Nanobody swaps against gamma-glutamylcyclotransferase

The target is gamma-glutamylcyclotransferase from Tetranychidae, possibly one domain of it, and the binder is a nanobody. Residues are numbered sequentially along each chain.

Target sequence: MSQNTIRYFCYGSNLLSDRIHVRLKSATVISNGTLDDYKLTFSGYSKLWKGATANIIPHQGSKVIGVIWSITYKDLEQLNLQEDGYRLIAVNINVDQGEVIECITYVQTNEEIQRGKDILGSQDGIPSTVYKGVIIKGAVEHKLPESYIEMIKTFKAIENVDCELAHLV
Starting nanobody, the first reference: QVQLVESGGGLVQPGGSLRLSCAASGSSFRFLTMGWYRQAPGEQRESVASMLLEVIIKYADSVKGRFTISRDNAKNTVALQMNSLKPEDTAVYYCHAESNFNMKERDYWGQGTQVTVSS

Predicted complex (target, then binder):
């Protein structure tokens, strides 16, 4: 491991290069990767995105596909500021030919999941159109499997939100 | 599975210094949140310092500026440099490791080492 870098697996808005480089200017792609026995979900609430945000939960037989970035420790400090309501965990990510890479990633705290329920009520678990669009654009950019992208497209979205980051899509 | 062994405790005069060390065995040391807790007689165990990935560092307010946590990932060790010691710092100090690999939280504790600050 280099003295100044760590592997970061992302599955949400940081899939998109234009998004991740807002704060993590030195981030470079290592590869795509798969996290087995987790599934992608949406929970919590982001005032920035005006809806629920991406999360992963254990779920036998499911998988989450994303991008492994190389980031500096300075970038990690910035990522921690961005990921309010999330906590850092370590995971094993499958890459080509059965190789496994140990990465950090972020999952929502139970408090953030509950906060989303309290704020969004009947819209709990529903991301904004802008946020979902950023995820899809990032997935396309990194050529994630088309079946996975189509699955992401099936999530409901909160339409007509006034989001400062709409320019990313 | 992680085993933790502390060393470096002892008796020191107020204003003095001690360096505690903790050797960890087991895999994935780099991703463990390493830390130090302390417990004085009759008190609850309290967090003193913790460190994840050498950049996510927290200190109890009572020790900020006096104590420094550090780790050596090549040797699987974590240390606590304690300067400007006060009688109030007298306690058993415990090395602590927390794993959150695959969202499976596990805590590991050392046996503790006595620090006594007394004239």
């Amino acid at each position: 491991m280099s003295q100044n870098t760590i592997r970061y697996f992302c599955y949400g808005s940081n899939l998109l290069s234009d998004r991740i480089h807002v704060r993590l200017k030195s981030a470079t792609v290592i590869s795509n990767g798969t996290l087995d026995d987790y599934k992608l979900t949406f929970s919590g609430y982001s005032k920035l995105w005006k809806g629920a945000t991406a999360n992963i939960i254990p779920h036998q037989g499911s998988k989450v596909i994303g991008v492994i970035w190389s980031i500096t420790y300075k970038d990690l400090e910035q990522l921690n500021l961005q990921e309010d309501g999330y906590r850092l965990i370590a995971v094993n990510i499958n890459v080509d030919q059965g190789e496994v890479i140990e990465c950090i990633t972020y999952v929502q705290t139970n408090e953030e999941i509950q906060r989303g329920k309290d704020i969004l009520g009947s819209q709990d678990g529903i991301p904004s159109t802008v946020y979902k669009g950023v995820i899809i654009k990032g997935a396309v950019e990194h050529k994630l499997p088309e079946s996975y992208i189509e699955m992401i497209k099936t999530f409901k979205a909160i339409e007509n939100v006034d989001c400062e980051l709409a320019h990313l899509v | 599975q992680v085993q933790l062994v502390e060393s470096g405790g002892g008796l020191v005069q107020p204003g003095g210094s001690l360096r505690l060390s903790c050797a960890a065995s087991g895999s994935s040391f780099r991703f463990l949140t390493m830390g130090w807790y302390r417990q004085a007689p009759g008190e609850q165990r309290e967090s003193v310092a913790s460190m994840l990935l050498e950049v996510i560092i927290k200190y109890a307010d009572s020790v900020k500026g006096r104590f420094t946590i550090s780790r050596d990932n090549a040797k699987n060790t974590v240390a606590l440099q304690m300067n400007s010691l006060k009688p109030e710092d007298t306690a058993v100090y415990y090395c602590h490791a927390e794993s959150n690999f695959n969202m499976k939280e596990r805590d590991y504790w050392g046996q503790g080492t006595q620090v006594t600050v007394s004239s």

The structures are models, and the binding effects were computed by scoring those modelled interfaces; nothing here was measured.

What happens to the reference when F31Y in CDR1 is combined with L53K in CDR2?

Result: The mutant is a far poorer predicted binder, and the reference stands. In the reference, F31 rests against the target's I6, A90, E102 and I104, while L53 sits against I6 and L76. The model gives no reliable placement for either new side chain. A likely problem is lysine's charge, which is costly to bury among greasy residues, but the pair was tested together and the blame can't be divided.

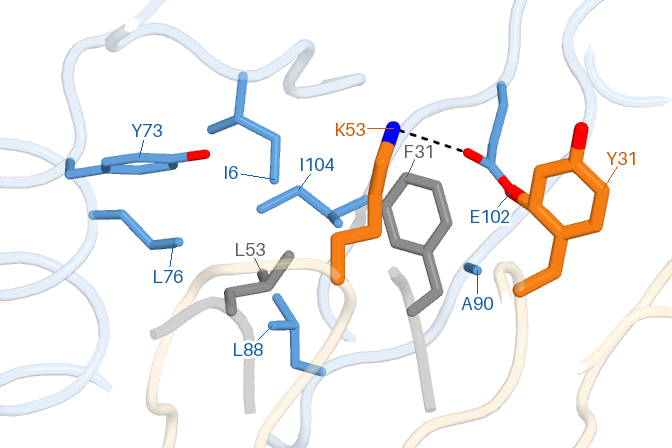
F31Y and L53K near the target's I6, L76, L88, A90 and I104, with the old side chains gray, the new ones orange and the target blue. Dashes in these pictures mark polar contacts in a single prediction; a bond that most other predictions lack is treated as absent in the text.

Next, S28F in CDR1 and L52G in CDR2 are made together. Does the pair help or hurt?

Result: Computed binding goes down, so neither swap is kept. S28 hydrogen-bonds to the target's E102, and L52 covers the target's L88. Phenylalanine cannot make the side-chain hydrogen bond that serine can, and glycine has no side chain to cover a leucine. Those losses probably matter, though the mutant's own pose is too uncertain to show them.

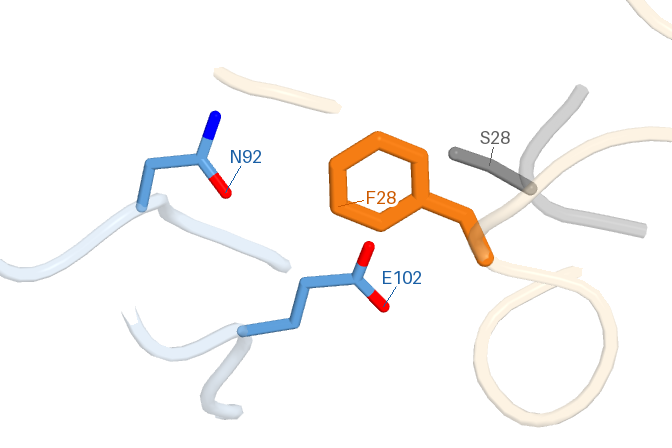
S28F beside the target's N92 and E102.

Consider two CDR2 swaps, L53D and I56F. How does the mutant compare with the reference?

Result: It is a far poorer predicted binder, and the reference is unchanged. L53 lies against the target's I6 and L76, while I56 only grazes N80 and L88. No dependable pose comes back for the mutant. Aspartate, like lysine before it, would bring a charge to a hydrophobic patch, which is a plausible cause; what I56F contributes is unknown.

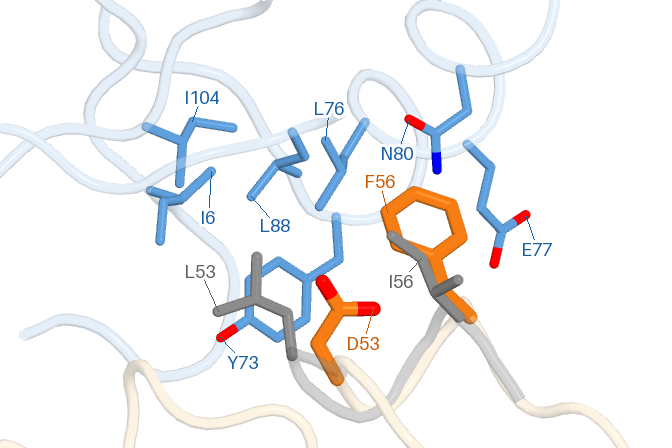
L53D and I56F, with the mutant laid onto the earlier design's pose, near the target's I6, L76, N80 and L88.

Now a single swap in CDR3, F101Y. What does one added hydroxyl do?

Result: The mutant is a better predicted binder and becomes the new reference, so Y101 is carried forward. F101 lay against the target's A90, V91, N92 and E102. Y101 keeps A90 and E102, gives up the other two, and gains a hydrogen bond to E102. That polar contact probably helps. Elsewhere, L53 now reaches L88 and N100 pairs backbone to backbone with A90, while R30 loses its bond to the backbone of T5 and F31 loses I6.

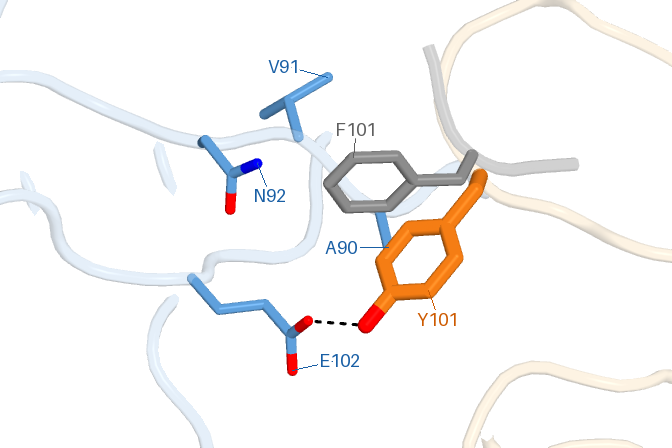
F101Y beside the target's A90, V91, N92 and E102.

With Y101 in place, R30L in CDR1 and M103L in CDR3 are tried together. Which way does the prediction move?

Result: Computed binding goes down, and both swaps are dropped. R30 hydrogen-bonds to the target's Y73, whereas L30 only brushes it. M103 has a backbone hydrogen bond to Y38 and sits against Y38, P58, I89 and V107; L103 keeps the first three neighbors but loses V107 and the backbone bond. Leucine cannot replace arginine's polar contact, which may account for part of the drop. The pair alone cannot say how much belongs to M103L.

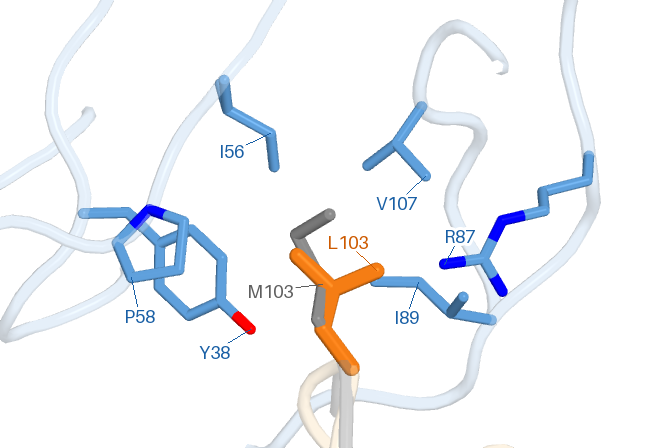
M103L near the target's Y38, P58, R87, I89 and V107.

What if E54 in CDR2 is cut back to glycine, E54G, with nothing else changed?

Result: This is a far poorer predicted binder, so E54 stays. The size of the drop is surprising, because E54 has only a slight contact with the target's Y73. The model finds no trustworthy pose for the mutant, and the listed contacts don't explain the result.

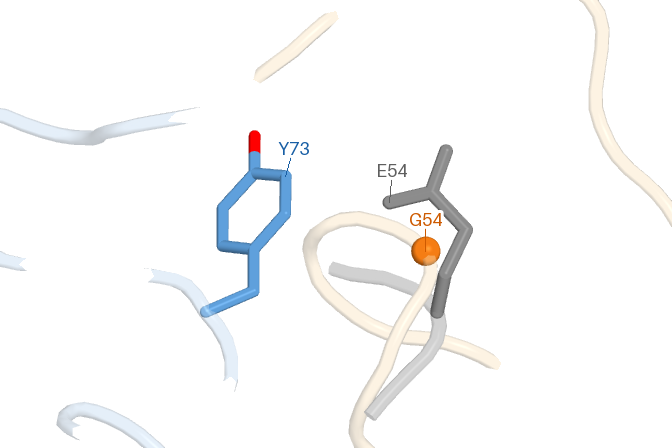
E54G beside the target's Y73.

L53 returns, this time alone, as L53W. Does a larger hydrophobic side chain suit the spot?

Result: Computed binding goes down sharply, and the reference keeps L53. Here the leucine rests against the target's I6 and L88. Tryptophan is also hydrophobic, so polarity is an unlikely culprit; its much greater bulk is the likelier one. With no settled pose for W53, that remains an inference. Since this is a single swap, the predicted loss does belong to position 53.

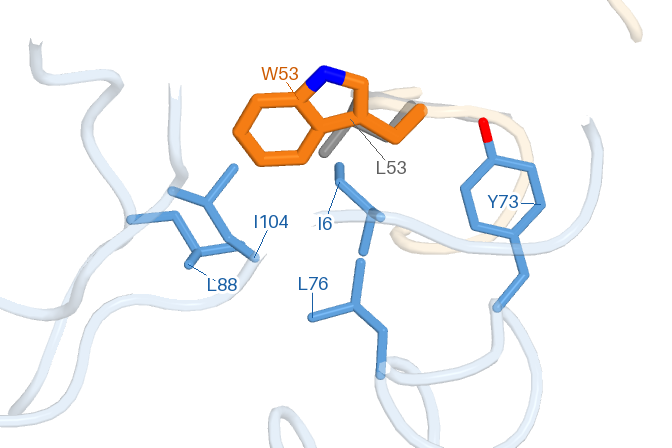
L53W near the target's I6, L76, L88 and I104.

R30L is now tested by itself. What does the arginine contribute?

Result: The mutant is a poorer predicted binder, and R30 is retained. The arginine's hydrogen bond to the target's Y73 is replaced by faint contact between L30 and I6 and Y73. N100 gains a hydrogen bond to R87 and contact with I89, but loses its backbone pairing with A90. The simplest reading is that those gains don't make up for a lost polar side chain.

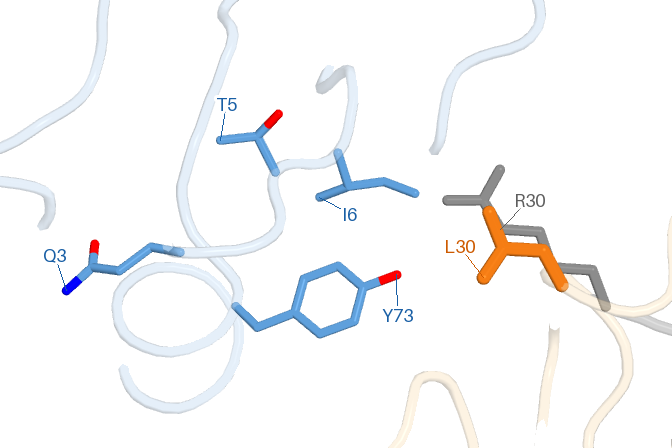
R30L near the target's Q3, T5, I6 and Y73.

How does the reference respond to E54G and M103L together?

Result: Far worse: the pair is a much poorer predicted binder, and neither swap is carried on. E54 has little contact to lose, just a touch on the target's Y73. M103 has more at stake, with its backbone bond to Y38 and its packing against Y38, P58, I89 and V107. The mutant's pose is unreliable, so the fate of those contacts is unknown. E54G alone gave a similarly large drop, so M103L at least doesn't rescue it.

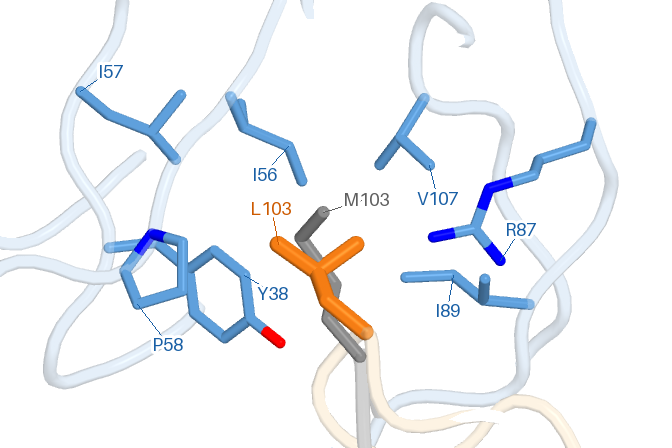
M103L near the target's Y38, P58, I89 and V107.

M103L appears again, now beside its CDR3 neighbor N102D. What does this pairing do?

Result: Computed binding goes up, and the mutant becomes the reference, carrying D102 and L103 along with Y101. N102 had paired backbone to backbone with the target's A90; D102 instead makes a backbone hydrogen bond to R87. L103 loses Y38 but still covers P58, I89 and V107. S99, through its backbone, and N100 also bond to R87, and F31 regains I6, while E105 loses its salt bridge with R87. A negative charge near an arginine may be favorable, but neither swap has been isolated.

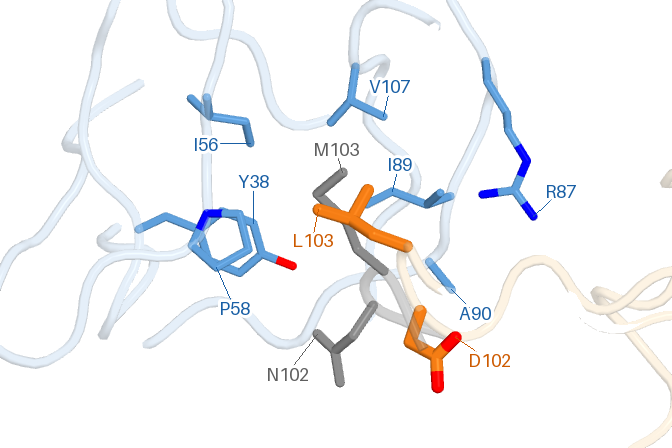
N102D and M103L near the target's Y38, P58, R87, I89, A90 and V107.

Two aromatic residues are now reduced to serine, F31S in CDR1 and Y101S in CDR3. How much changes?

Result: A great deal: the mutant is a far poorer predicted binder, and both aromatics stay. F31 covers the target's I6, A90, E102 and I104, while in this reference Y101 has only light contact with A90. Serine is small and polar, a weak substitute for a large ring over a hydrophobic surface. That probably matters most at F31, given its wider contact, but the pair doesn't prove it, and the mutant has no dependable pose.

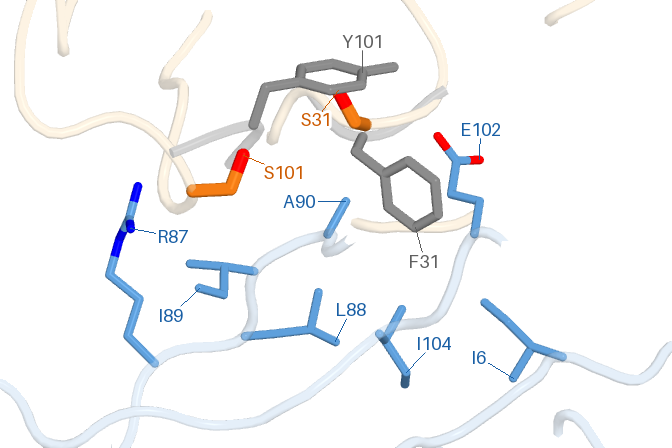
F31S and Y101S, with the mutant laid onto the earlier design's pose, near the target's I6, A90, E102 and I104.

The reference has changed since R30L was last tried alone. Does the same swap behave differently now?

Result: No, the mutant is again a poorer predicted binder, and R30 remains. This time the arginine makes only light contact with the target's I6, Y73 and E102, and L30 keeps only a trace of Y73. Losing a positive charge near the acidic E102 may be part of the cost. The mutant also loses the bonds from S99 and N100 to R87 and the contact of I56 with L76, though D102 gains a backbone pairing with A90.

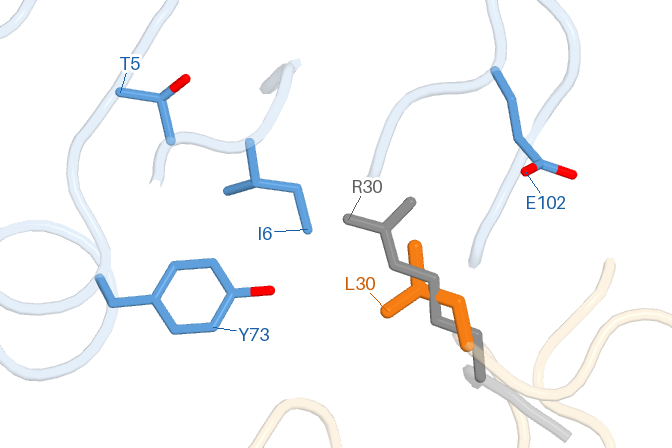
R30L near the target's T5, I6, Y73 and E102.

What follows from F31I in CDR1 with L53Y in CDR2?

Result: Computed binding falls far below the reference, which is kept. F31 sits on the target's I6, A90, E102 and I104; L53 sits on I6, L76 and L88. Isoleucine is hydrophobic but smaller than phenylalanine and has no ring, while tyrosine is larger than leucine and adds a hydroxyl. Either mismatch could be responsible. The pose is too uncertain to choose between them.

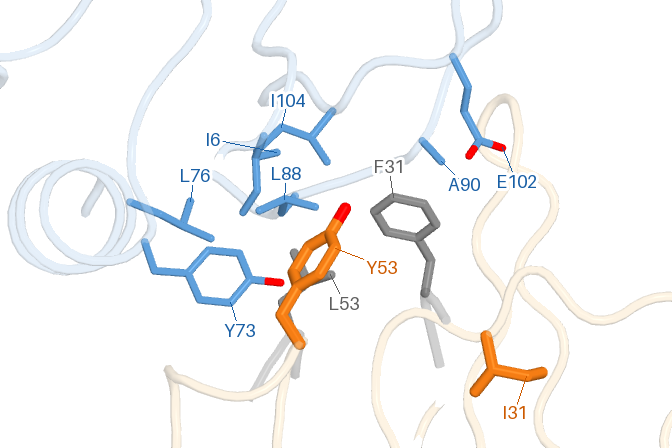
F31I and L53Y near the target's I6, L76, L88, A90 and I104.

Next comes L53F in CDR2 with L103A in CDR3. Where does the mutant land?

Result: It is a far poorer predicted binder, and both leucines stay. F53 keeps the target's I6, L76 and L88 and even adds I104. A103 gains backbone hydrogen bonds to Y38 and R87 and touches Y38 and P58, but loses I89 and V107. E105 regains its salt bridge with R87, while F31 loses I6, V55 loses L76 and S99 loses its bond to R87. Alanine's small side chain probably leaves hydrophobic surface uncovered, though L53F may share the blame.

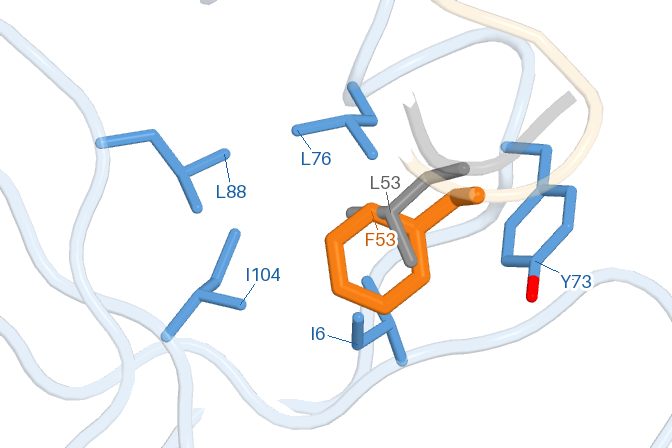
L53F near the target's I6, Y73, L76, L88 and I104.

E54G is tried once more, now with L103I. What does this reference make of the pair?

Result: The mutant is a better predicted binder and becomes the reference, carrying G54 and I103 forward. G54 has no steady contact with the target, and E54 had little. I103 keeps P58 and V107, loses I89, and gains a backbone hydrogen bond to R87. F31 loses I6, but R30 forms a salt bridge with E102, a pairing of opposite charges that may well help. Why E54G now sits in an improved design, after two large drops, isn't explained by the contacts, and neither swap can be credited alone.

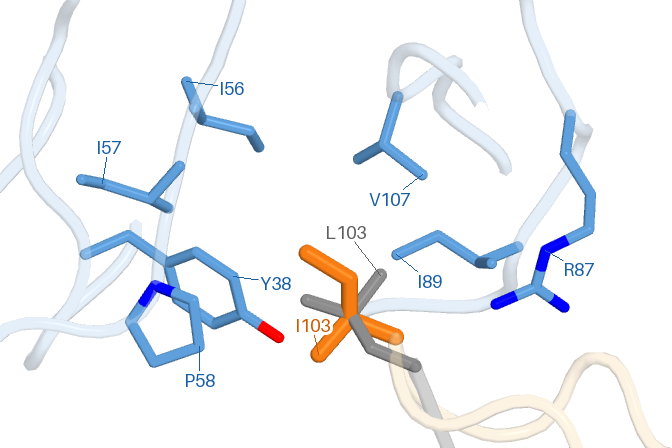
L103I near the target's Y38, P58, R87, I89 and V107.

Can F31W in CDR1 and I103M in CDR3 add to this reference?

Result: They do the opposite, giving a far poorer predicted binder, and neither is kept. Locally the contacts look good: W31 holds the target's A90, E102 and I104 and adds a hydrogen bond to E102, while M103 keeps P58, V107 and its backbone bond to R87 and picks up Y38 and I89. The losses are elsewhere, in R30's bond to Y73 and the backbone bonds from S99 and D102 to R87. Those lost polar contacts may contribute, but they hardly account for so large a fall.

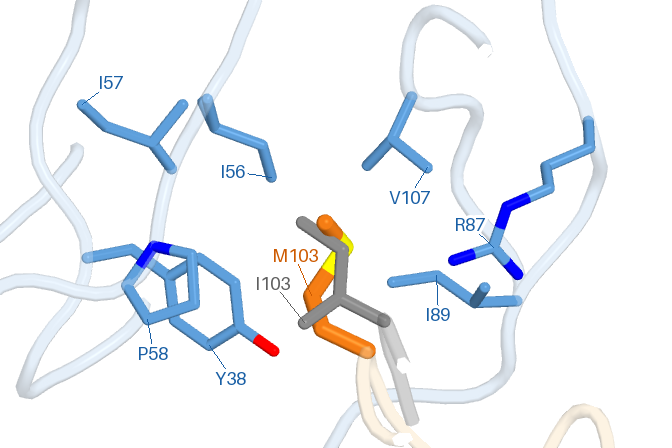
I103M near the target's Y38, P58, R87, I89 and V107.

Finally, V55R in CDR2 is paired with I103W in CDR3. How does the larger pair fare?

Result: Computed binding goes down sharply, and the reference stands. V55 lies against the target's Y73, L76 and E77, but R55 holds no steady contact. W103 loses P58 and the backbone bond to R87, grazing only R87, V107 and N110. The whole pose shifts: L32 and N100 reach I89, while R30 loses Y73 and F31 loses A90 and I104. Two much bulkier side chains are probably hard to fit without moving the binder, though which one matters more is unknown.

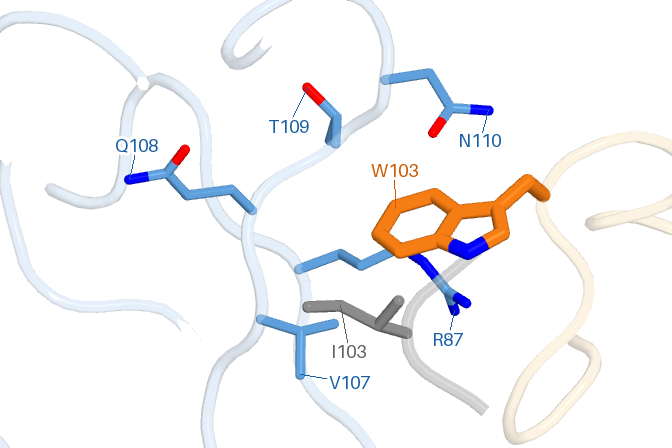
I103W near the target's R87, V107, Q108, T109 and N110, with the old binder laid onto the new pose.

The last reference is therefore the best design of the run. It differs from the start by E54G, F101Y, N102D and M103I, and is a far better predicted binder than the start, with a modelled interface of moderate confidence.

Final design: QVQLVESGGGLVQPGGSLRLSCAASGSSFRFLTMGWYRQAPGEQRESVASMLLGVIIKYADSVKGRFTISRDNAKNTVALQMNSLKPEDTAVYYCHAESNYDIKERDYWGQGTQVTVSS

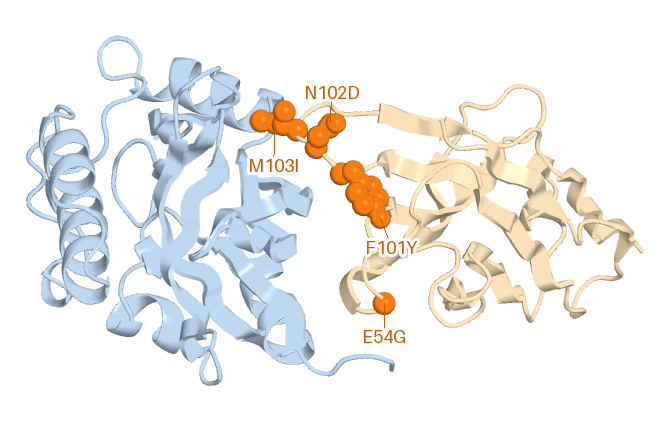
The whole final complex, with the target pale blue, the binder pale orange and the side chains that differ from the start shown as orange spheres.

What do the predictions favor against this target? Above all, a hydrophobic center. L53 covers the target's I6, L76 and L88, and every replacement tried there, charged or aromatic, came with a large predicted loss, though only L53W was tested alone. F31 covers A90, E102 and I104; tyrosine, serine, isoleucine and tryptophan all fared far worse, always alongside another swap. V55 and L52 also seem best left hydrophobic, on the evidence of one paired trial each.

Around that center, polar partners matter. R30 suits Y73 and E102, and replacing it with leucine lowered computed binding both times it was tested alone. Y101 is favored over phenylalanine by a single swap. D102 arrived in an improving pair, near R87, so its own share is unproven.

Position 103 seems to want a mid-sized hydrophobic side chain against P58 and V107. Leucine and isoleucine each appear in an improving pair, while alanine, tryptophan and a return to methionine appear in losing ones, but none was tested alone. Glycine at 54 depends on its surroundings: it was costly in the earlier reference and acceptable in the later one. The predictions advise against charge or extra bulk at 53, loss of the ring at 31, and loss of the positive charge at 30.